# Mutating a nanobody against a pyridoxamine 5'-phosphate oxidase domain protein

The target is an actinomycete protein containing a pyridoxamine 5'-phosphate oxidase N-terminal domain. The site is a patch of strands and the loops beside them, and the binder is a 121-residue nanobody. All structures and outcomes here are a model's predictions, untested by experiment.

Target sequence: MTDIQSVQTVPSFDVLAGADCVLLTTFRRDGTAVATPLAHVVEDGVVYVSTMADSGKVKRLRRDATVTIANCTLRGKPTGPTYHGVATVLSGEEGERAIRRTEVKHWVNRPIHFYQRRLRRRVVVGLAIRPAPLS

Starting nanobody: QVQLVESGGGLVQAGGSLRLSCAASGFTSGILFTHWYRQAPGKEREWVAAISALTGRTHYADSVKGRFTISRDNAKNTVYLQMNSLKPEDTAVYYCNVNKLASGYGIGGYWGQGTQVTVSA

A model of the two together, with the target as the first chain:
Amino acid sequence: MTDIQSVQTVPSFDVLAGADCVLLTTFRRDGTAVATPLAHVVEDGVVYVSTMADSGKVKRLRRDATVTIANCTLRGKPTGPTYHGVATVLSGEEGERAIRRTEVKHWVNRPIHFYQRRLRRRVVVGLAIRPAPLS
Amino acid sequence: QVQLVESGGGLVQAGGSLRLSCAASGFTSGILFTHWYRQAPGKEREWVAAISALTGRTHYADSVKGRFTISRDNAKNTVYLQMNSLKPEDTAVYYCNVNKLASGYGIGGYWGQGTQVTVSA
């Protein structure tokens, strides 16, 4: 009764708040799954993460926002159910706010974002990951 | 488990059209993407098109863009490939493939048996 194998509908991703990381899976055009563990924060039912604008996951998300997401260990081992989601690459003020949210929960992101932005001259972006609609 | 059955293949003259169907049955919840692939004799299997179950977004290989259209009928659990302006180079066995959440935490790929499309000059 506890391990439903079909797509579950959840109204919010507050269920993912109890851990420090999510395993975010993005997809190539041919359906190849690419899973990445990411430090996350949940606010108002939405999962926020930071990542590099030039990363493969951002390229894939701009093509198609379909993802799966689960809580995971730092090494990427899932620790709970996997859900369908839609990930948006954020821009402008909304994006900067998302990055700051990740820095509040994960203090180490402050020096990492500084290093990436100032020394590596990379662009950091925020992602907002929301539950899939009822199926 | 999920089962996929392709249909609609056949022999058609260059410039003609065919519509392929991929009917899904069994445990169909959790499908993320449905794809079409094709394999011509002596060649590697080639990705053709995809549609996302969640976003409805469609994606095409450059070789078919503008000529082929992928679509979905959710009520029938069926994905279609409308193939227009067919060329002899489109001759191949066409396969339906889905990405689906499997038991536990994994994502599985499931294939149909294929349908032959032959385009004569």
């Amino acid at each position: 009764m506890t391990d439903i194998q079909s797509v579950q509908t959840v109204p919010s991703f507050d269920v993912l708040a109890g851990a420090d990381c999510v395993l975010l899976t993005t997809f190539r055009r041919d359906g190849t799954a690419v899973a990445t563990p990411l430090a996350h924060v949940v606010e108002d039912g939405v999962v926020y993460v930071s990542t590099m604008a030039d990363s493969g996951k951002v390229k894939r998300l701009r093509r198609d926002a379909t993802v799966t997401i689960a809580n995971c260990t730092l090494r990427g081992k899932p620790t709970g159910p996997t859900y369908h989601g839609v990930a948006t690459v954020l821009s402008g003020e909304e994006g900067e706010r998302a990055i700051r949210r990740t820095e509040v929960k994960h203090w180490v992101n402050r020096p990492i974002h500084f290093y990436q932005r100032r020394l590596r001259r990379r662009v950091v972006v925020g992602l907002a990951i929301r539950p899939a609609p009822l199926s | 488990q999920v089962q996929l059955v392709e249909s609609g293949g056949g022999l058609v003259q260059a410039g003609g059209s065919l519509r392929l169907s991929c009917a899904a049955s069994g445990f169909t919840s959790g499908i993320l993407f449905t794809h079409w692939y094709r394999q011509a004799p002596g060649k590697e299997r080639e990705w053709v098109a995809a549609i996302s179950a969640l976003t409805g977004r469609t994606h095409y290989a450059d070789s078919v863009k503008g000529r082929f259209t992928i679509s979905r009928d959710n009520a029938k659990n069926t994905v279609y490939l409308q193939m227009n302006s067919l060329k002899p180079e489109d001759t191949a066995v066409y396969y339906c493939n889905v990405n689906k959440l499997a038991s536990g935490y994994g994502i599985g790929g499931y294939w149909g048996q294929g349908t032959q499309v032959t385009v004569s000059a």

Numbering is sequential along each chain and follows no antibody scheme. Every mutation is in the binder, and each mutant is compared with the current lead, initially the starting nanobody.

## The CDR3 anchor and CDR1

Now, when it comes to N99D, predicted binding gets worse. The binder's Asn99, in CDR3, rests against target Gly31 and hydrogen-bonds to its backbone, whereas the mutant has no reliable pose. Aspartate cannot donate a hydrogen bond as an amide does, and it may also be repelled by target Asp30.

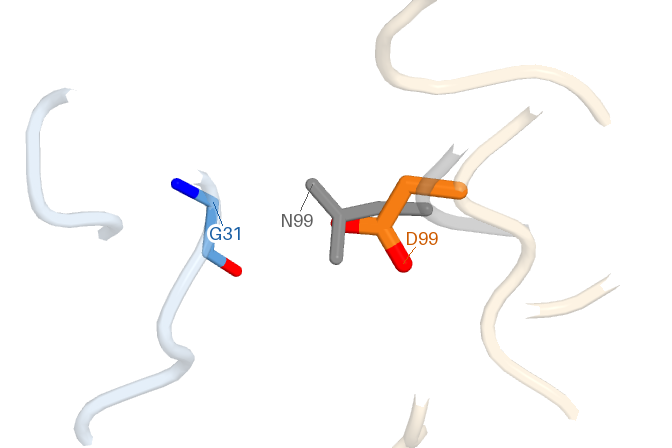
N99D beside target Gly31, with the old side chain gray, the new one orange and target residues blue. The close-ups each come from a single predicted structure, whose polar contacts are dashed; only those that persist from model to model count as bonds in the text.

With I31V, this binder is expected to grip the target worse. Either side chain at this CDR1 position only grazes target His84. Elsewhere, binder Asn99 loses its hold on target Gly31, and binder Trp47 loses its hydrogen bond to the backbone of target Arg29. The extra methyl of isoleucine may help shape the loop.

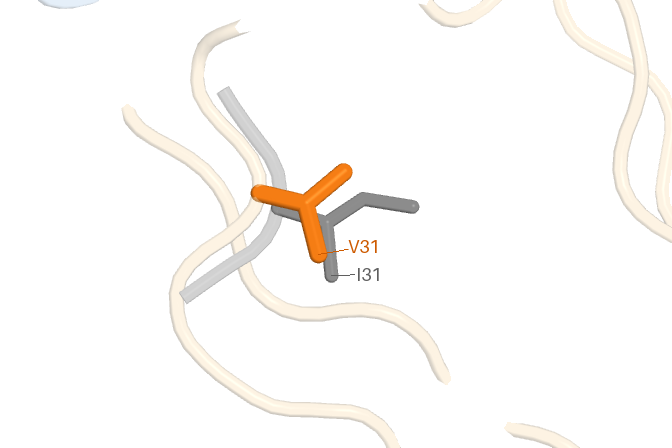
I31V, with no target residue near enough to draw.

F33Y+A102P makes modelled binding much weaker, and no dependable pose emerges. The binder's Phe33, in CDR1, lies against target Phe27, Asp64 and Thr66, while Ala102 in CDR3 has no lasting contact. An added hydroxyl could crowd that spot, or proline could distort CDR3.

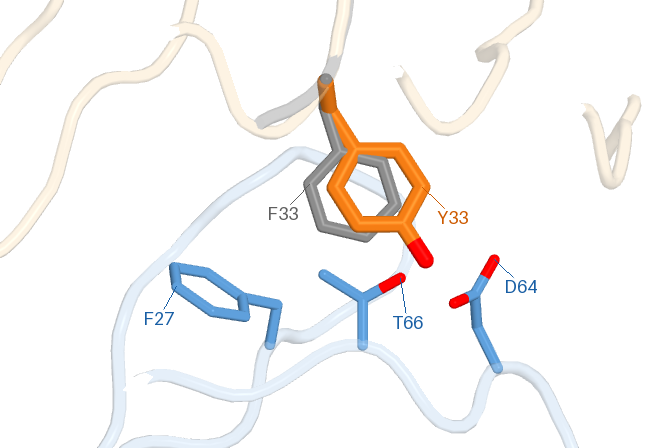
F33Y overlaid on the earlier pose, with target Phe27, Asp64 and Thr66.

## CDR2 and the neighbouring loops

Predicted affinity following L54R turns out far lower. The binder's Leu54, in CDR2, nestles against target Thr66, His84 and Ala132, but the arginine mutant cannot be placed with confidence. A long, charged side chain probably fits poorly where a compact hydrocarbon sat.

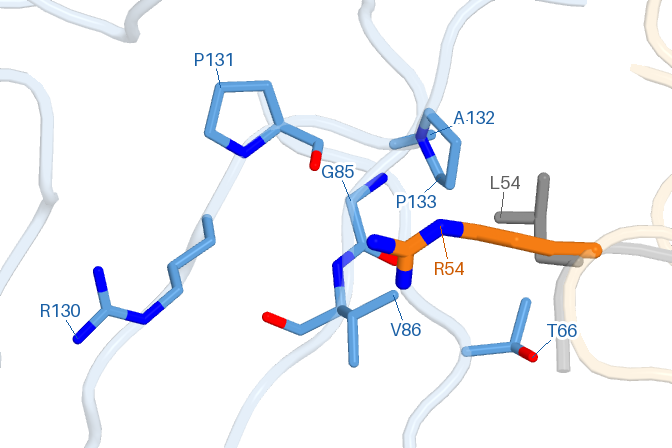
L54R overlaid on the earlier pose, with target Thr66, Gly85, Val86 and Arg130 to Pro133.

Per the model, A50W+H59W probably lowers affinity sharply. In CDR2, Ala50 just brushes target Arg29, while His59 leans on target Arg63 and Asp64 and hydrogen-bonds to the latter. No convincing pose remains, perhaps because two tryptophans are too bulky for this space.

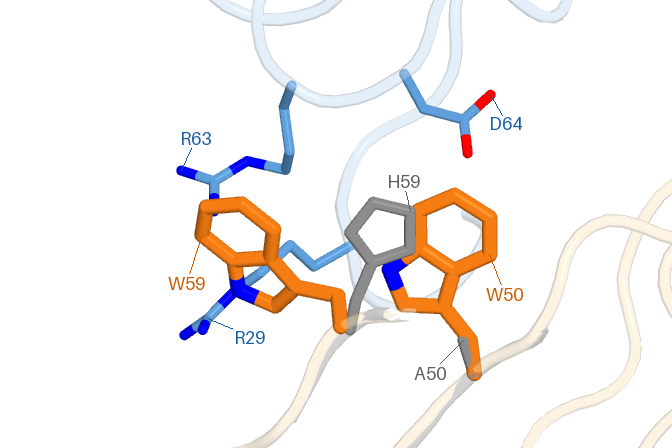
H59W and A50W overlaid on the earlier pose, with target Arg29, Arg63 and Asp64.

The short version for S29N+H35T: likely much worse binding, by prediction. In CDR1, Ser29 scarcely reaches target Ser6 and Val7, but His35 sits against target Asp30. The mutant has no settled pose. Threonine may be too short to replace the ring, though either mutation could be responsible.

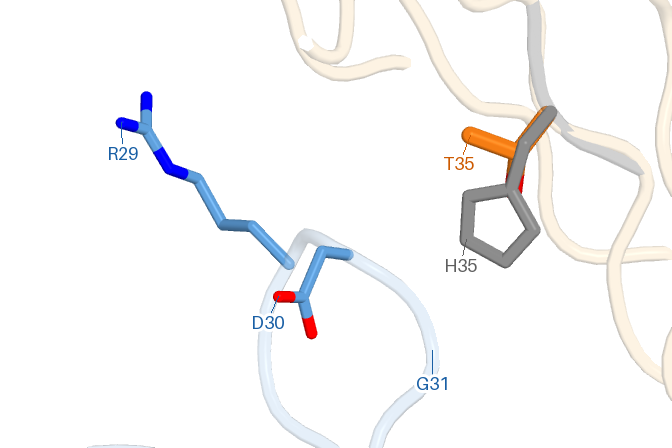
H35T overlaid on the earlier pose, with target Arg29, Asp30 and Gly31.

## The strand face and the loop around target Asp30

When it comes to L101R+Y105N, computed binding gets far worse. In CDR3, Leu101 covers target Thr82 and His84, and Tyr105 meets target Pro78 and Gly80. Both become more polar, and the pose becomes unreliable. Burying arginine against the strand face is a plausible cost, but it is not tested alone.

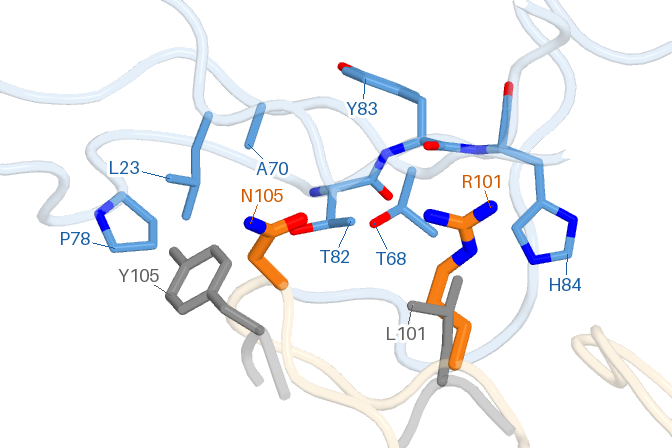
L101R and Y105N overlaid on the earlier pose, with target Leu23, Thr68, Ala70, Pro78 and Thr82 to His84.

With F33Y+S103G, the modelled binder grips the target far worse and finds no trustworthy pose. Ser103 in CDR3 has no regular contact to lose, whereas binder Phe33 touches target Phe27, Asp64 and Thr66. This second poor result with tyrosine points toward the hydroxyl, without isolating it.

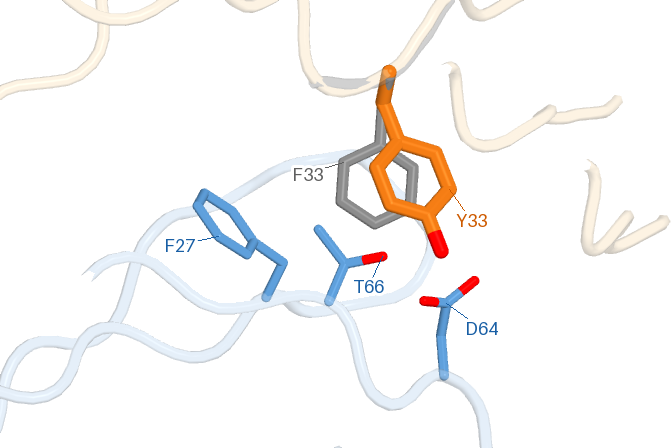
F33Y overlaid on the earlier pose, beside target Phe27, Asp64 and Thr66.

L32F+N99A makes predicted binding much weaker, leaving the pose uncertain. Leu32 in CDR1 fits among target Phe27, Thr68 and His84, where a rigid ring may be too large. Alanine at binder position 99 also removes the amide that bonds to target Gly31, so both mutations are suspect.

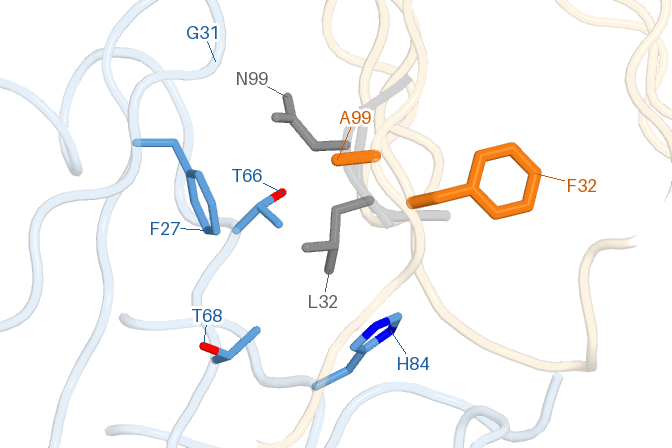
L32F and N99A overlaid on the earlier pose, with target Phe27, Gly31, Thr66, Thr68 and His84.

Computed affinity following H35S+G104S turns out far lower, with no credible pose. Binder Gly104 makes no consistent contact, though serine could restrict CDR3. As in the threonine mutant, binder His35 gives way to a short side chain, suggesting that reaching target Asp30 matters.

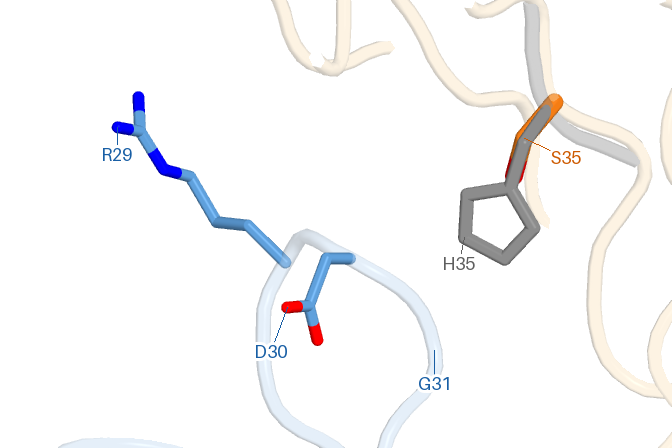
H35S overlaid on the earlier pose, with target Arg29, Asp30 and Gly31.

## Around target Asp64 and Thr66

Per the model, R57D probably lowers affinity a great deal. Arg57 in CDR2 hydrogen-bonds to the backbone of target Arg63 and lies along target Asp64. The mutant has no assured pose, plausibly because it sets one negative charge beside another.

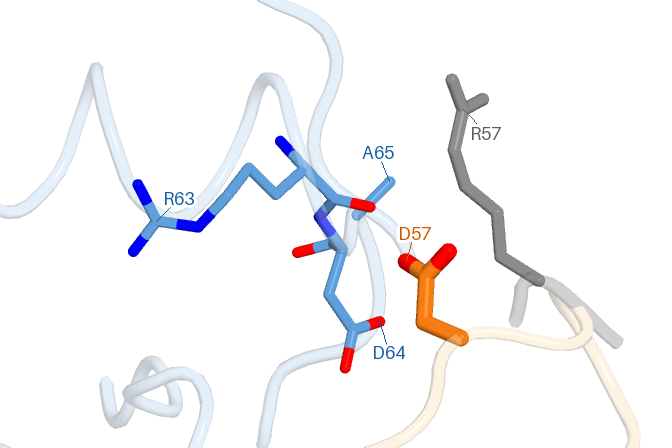
R57D with target Arg63, Asp64 and Ala65.

The short version for L54V+Y105G: likely better binding in the model. Binder Val54 keeps target Thr66 but lets go of His84 and Ala132, and binder Gly105 gives up the tyrosine's contacts. The binder's Thr55 now meets target Thr66 and its Ser29 meets target Gln5, while its Trp47 loses the hydrogen bond to target Arg29. Smaller side chains may let the loops settle better, though neither mutation can be credited alone. Both enter the current lead.

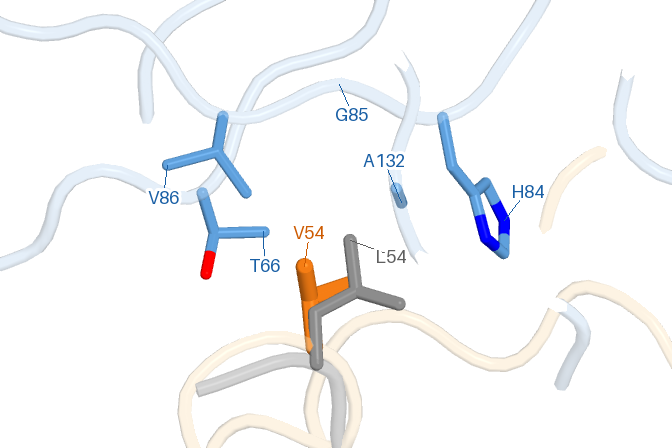
L54V with target Thr66, His84, Gly85, Val86 and Ala132.

Now, when it comes to F33D, predicted binding gets far worse, and no clear pose is found. The binder loses the ring that meets target Phe27 and Thr66 and gains a carboxylate near target Asp64. Together with the tyrosine mutants, this suggests a need for a wholly nonpolar ring.

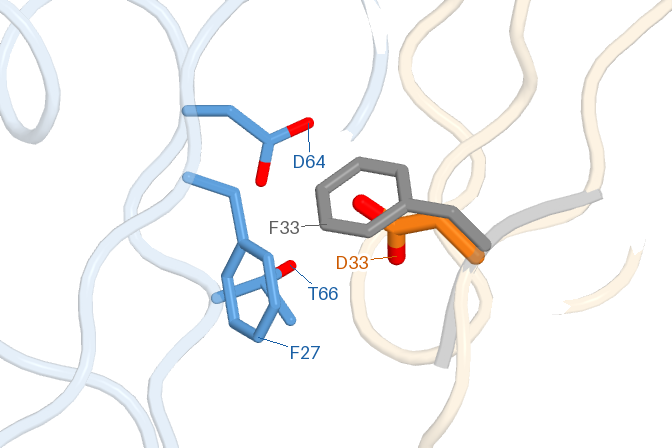
F33D overlaid on the earlier pose, with target Phe27, Asp64 and Thr66.

## Target Gly31 and the edges of the site

With N99Q, this binder is predicted to grip the target better. Glutamine keeps both the packing and the backbone hydrogen bond at target Gly31. Binder Asp62 gains a salt bridge with target Arg29, although binder Lys65 brings a like charge close to it. The binder's Phe27 and Ser29 release target Asp3 and Gln5. The longer amide may preserve the anchor, as aspartate and alanine presumably cannot, while allowing a better seating. N99Q joins the current lead.

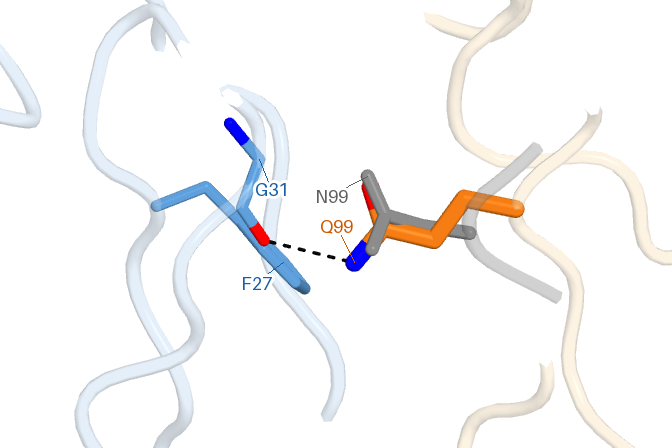
N99Q with target Phe27 and Gly31.

R57Y makes modelled binding essentially no different. Tyrosine rests on target Arg63 and Asp64 without arginine's backbone hydrogen bond. Binder Phe33 loses contact with target Asp64, and binder Tyr37 its bond to the backbone of target Asp30. Positive charge therefore seems dispensable at position 57, and the current lead keeps Arg57.

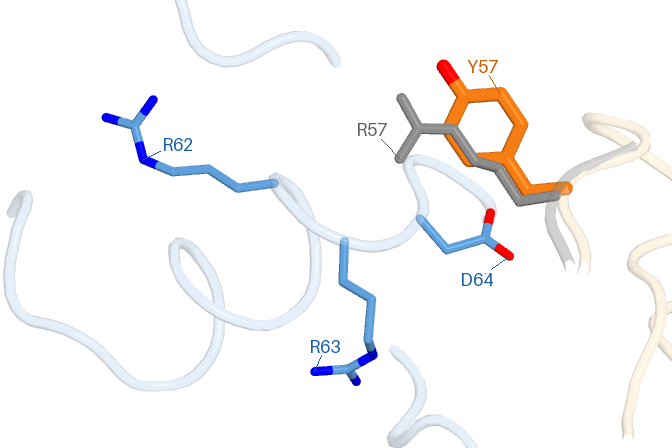
R57Y with target Arg62, Arg63 and Asp64.

Predicted affinity following V54G turns out far lower, with no well-defined pose. Glycine removes the side chain resting on target Thr66 and may loosen CDR2. Since leucine and valine are accommodated and arginine is not, this position appears to need modest hydrophobic bulk.

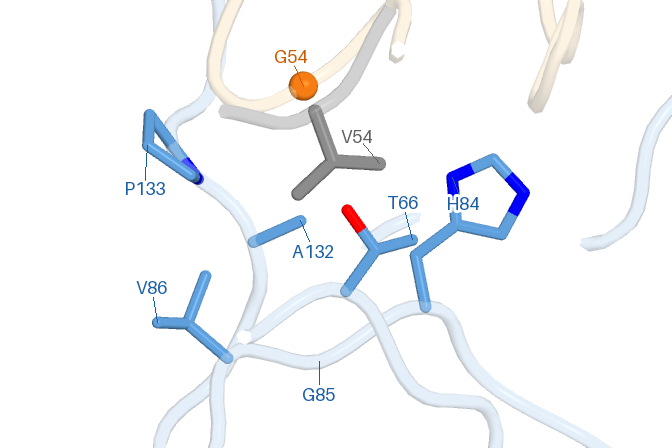
V54G overlaid on the earlier pose, with target Thr66, His84 to Val86, Ala132 and Pro133.

## Target strands and the Arg63 to Asp64 turn

Per the model, R57V+L101I probably boosts affinity. Binder Val57 keeps only the contact with target Asp64. Binder Ile101 retains target Thr68, Thr82 and His84 and trades Val7 for Tyr83. The binder's Val54 now reaches target His84, and its Thr55 hydrogen-bonds to target Thr66, while its Phe33 and Tyr37 lose the same contacts as with R57Y. The branched side chains may sit more snugly, but their contributions cannot be separated. Both go into the current lead.

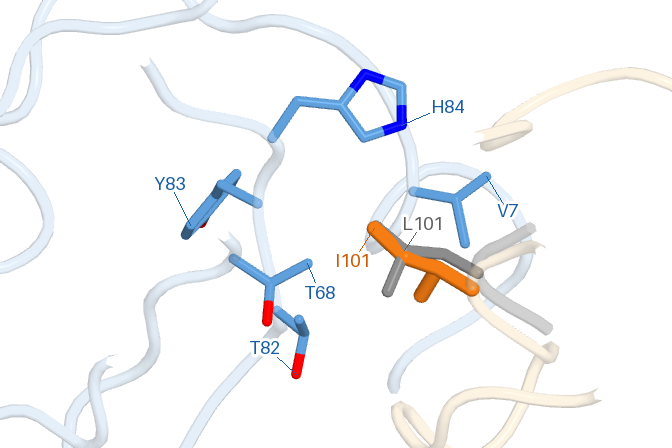
L101I with target Val7, Thr68, Thr82, Tyr83 and His84.

The short version for G30S+H59Y: likely much worse binding, as computed. In CDR1, Gly30 only skims target His84, whereas Ser30 forms a backbone hydrogen bond with it. Binder Tyr59 keeps histidine's contacts with target Arg29, Arg63 and Asp64, including the hydrogen bond to Asp64. The contacts do not explain this drop.

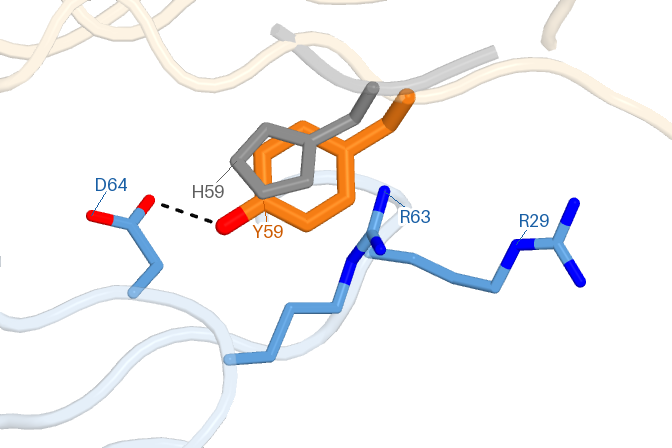
H59Y with target Arg29, Arg63 and Asp64.

## What this target wants

The best design carries L54V+R57V+N99Q+L101I+Y105G. It is predicted to bind far better than the start, with a confidently modelled interface.

Final nanobody: QVQLVESGGGLVQAGGSLRLSCAASGFTSGILFTHWYRQAPGKEREWVAAISAVTGVTHYADSVKGRFTISRDNAKNTVYLQMNSLKPEDTAVYYCNVQKIASGGGIGGYWGQGTQVTVSA

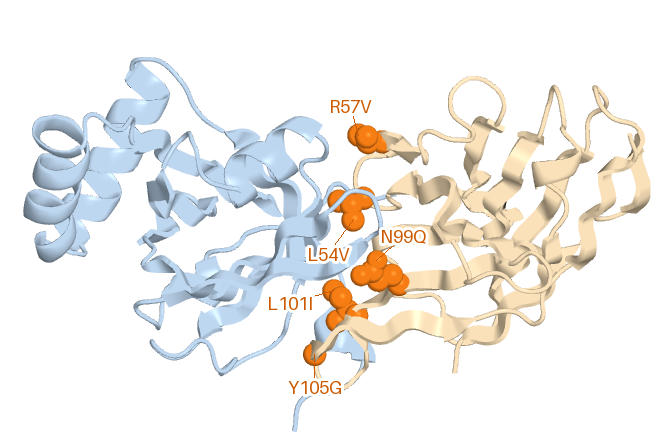
The final complex, with the target pale blue, the binder pale orange and side chains that differ from the start as orange spheres.

The predictions favor a hydrophobic binder core of Leu32, Phe33, Val54 and Ile101 over target Phe27, Thr66, Thr68, Thr82 and His84. Position 33 seems to need a nonpolar ring, and positions 54 and 101 compact aliphatic side chains.

Around that core, they favor an amide at binder position 99, preferably glutamine, bonding to the backbone of target Gly31. The binder's Ser52 and Thr55 offer hydroxyls to target Thr66, its His35 meets target Asp30, its His59 bonds to target Asp64, and its Asp62 pairs with target Arg29. Binder position 57 accepts arginine, tyrosine or valine, and position 105 can do without a side chain.

The predictions argue against aspartate at binder positions 33, 57 and 99, arginine or glycine at 54, and trimming Ile31 to valine. On evidence from paired mutations only, they also discourage tyrosine at 33, arginine at 101, shortening His35, and enlarging Leu32, Ala50 or His59.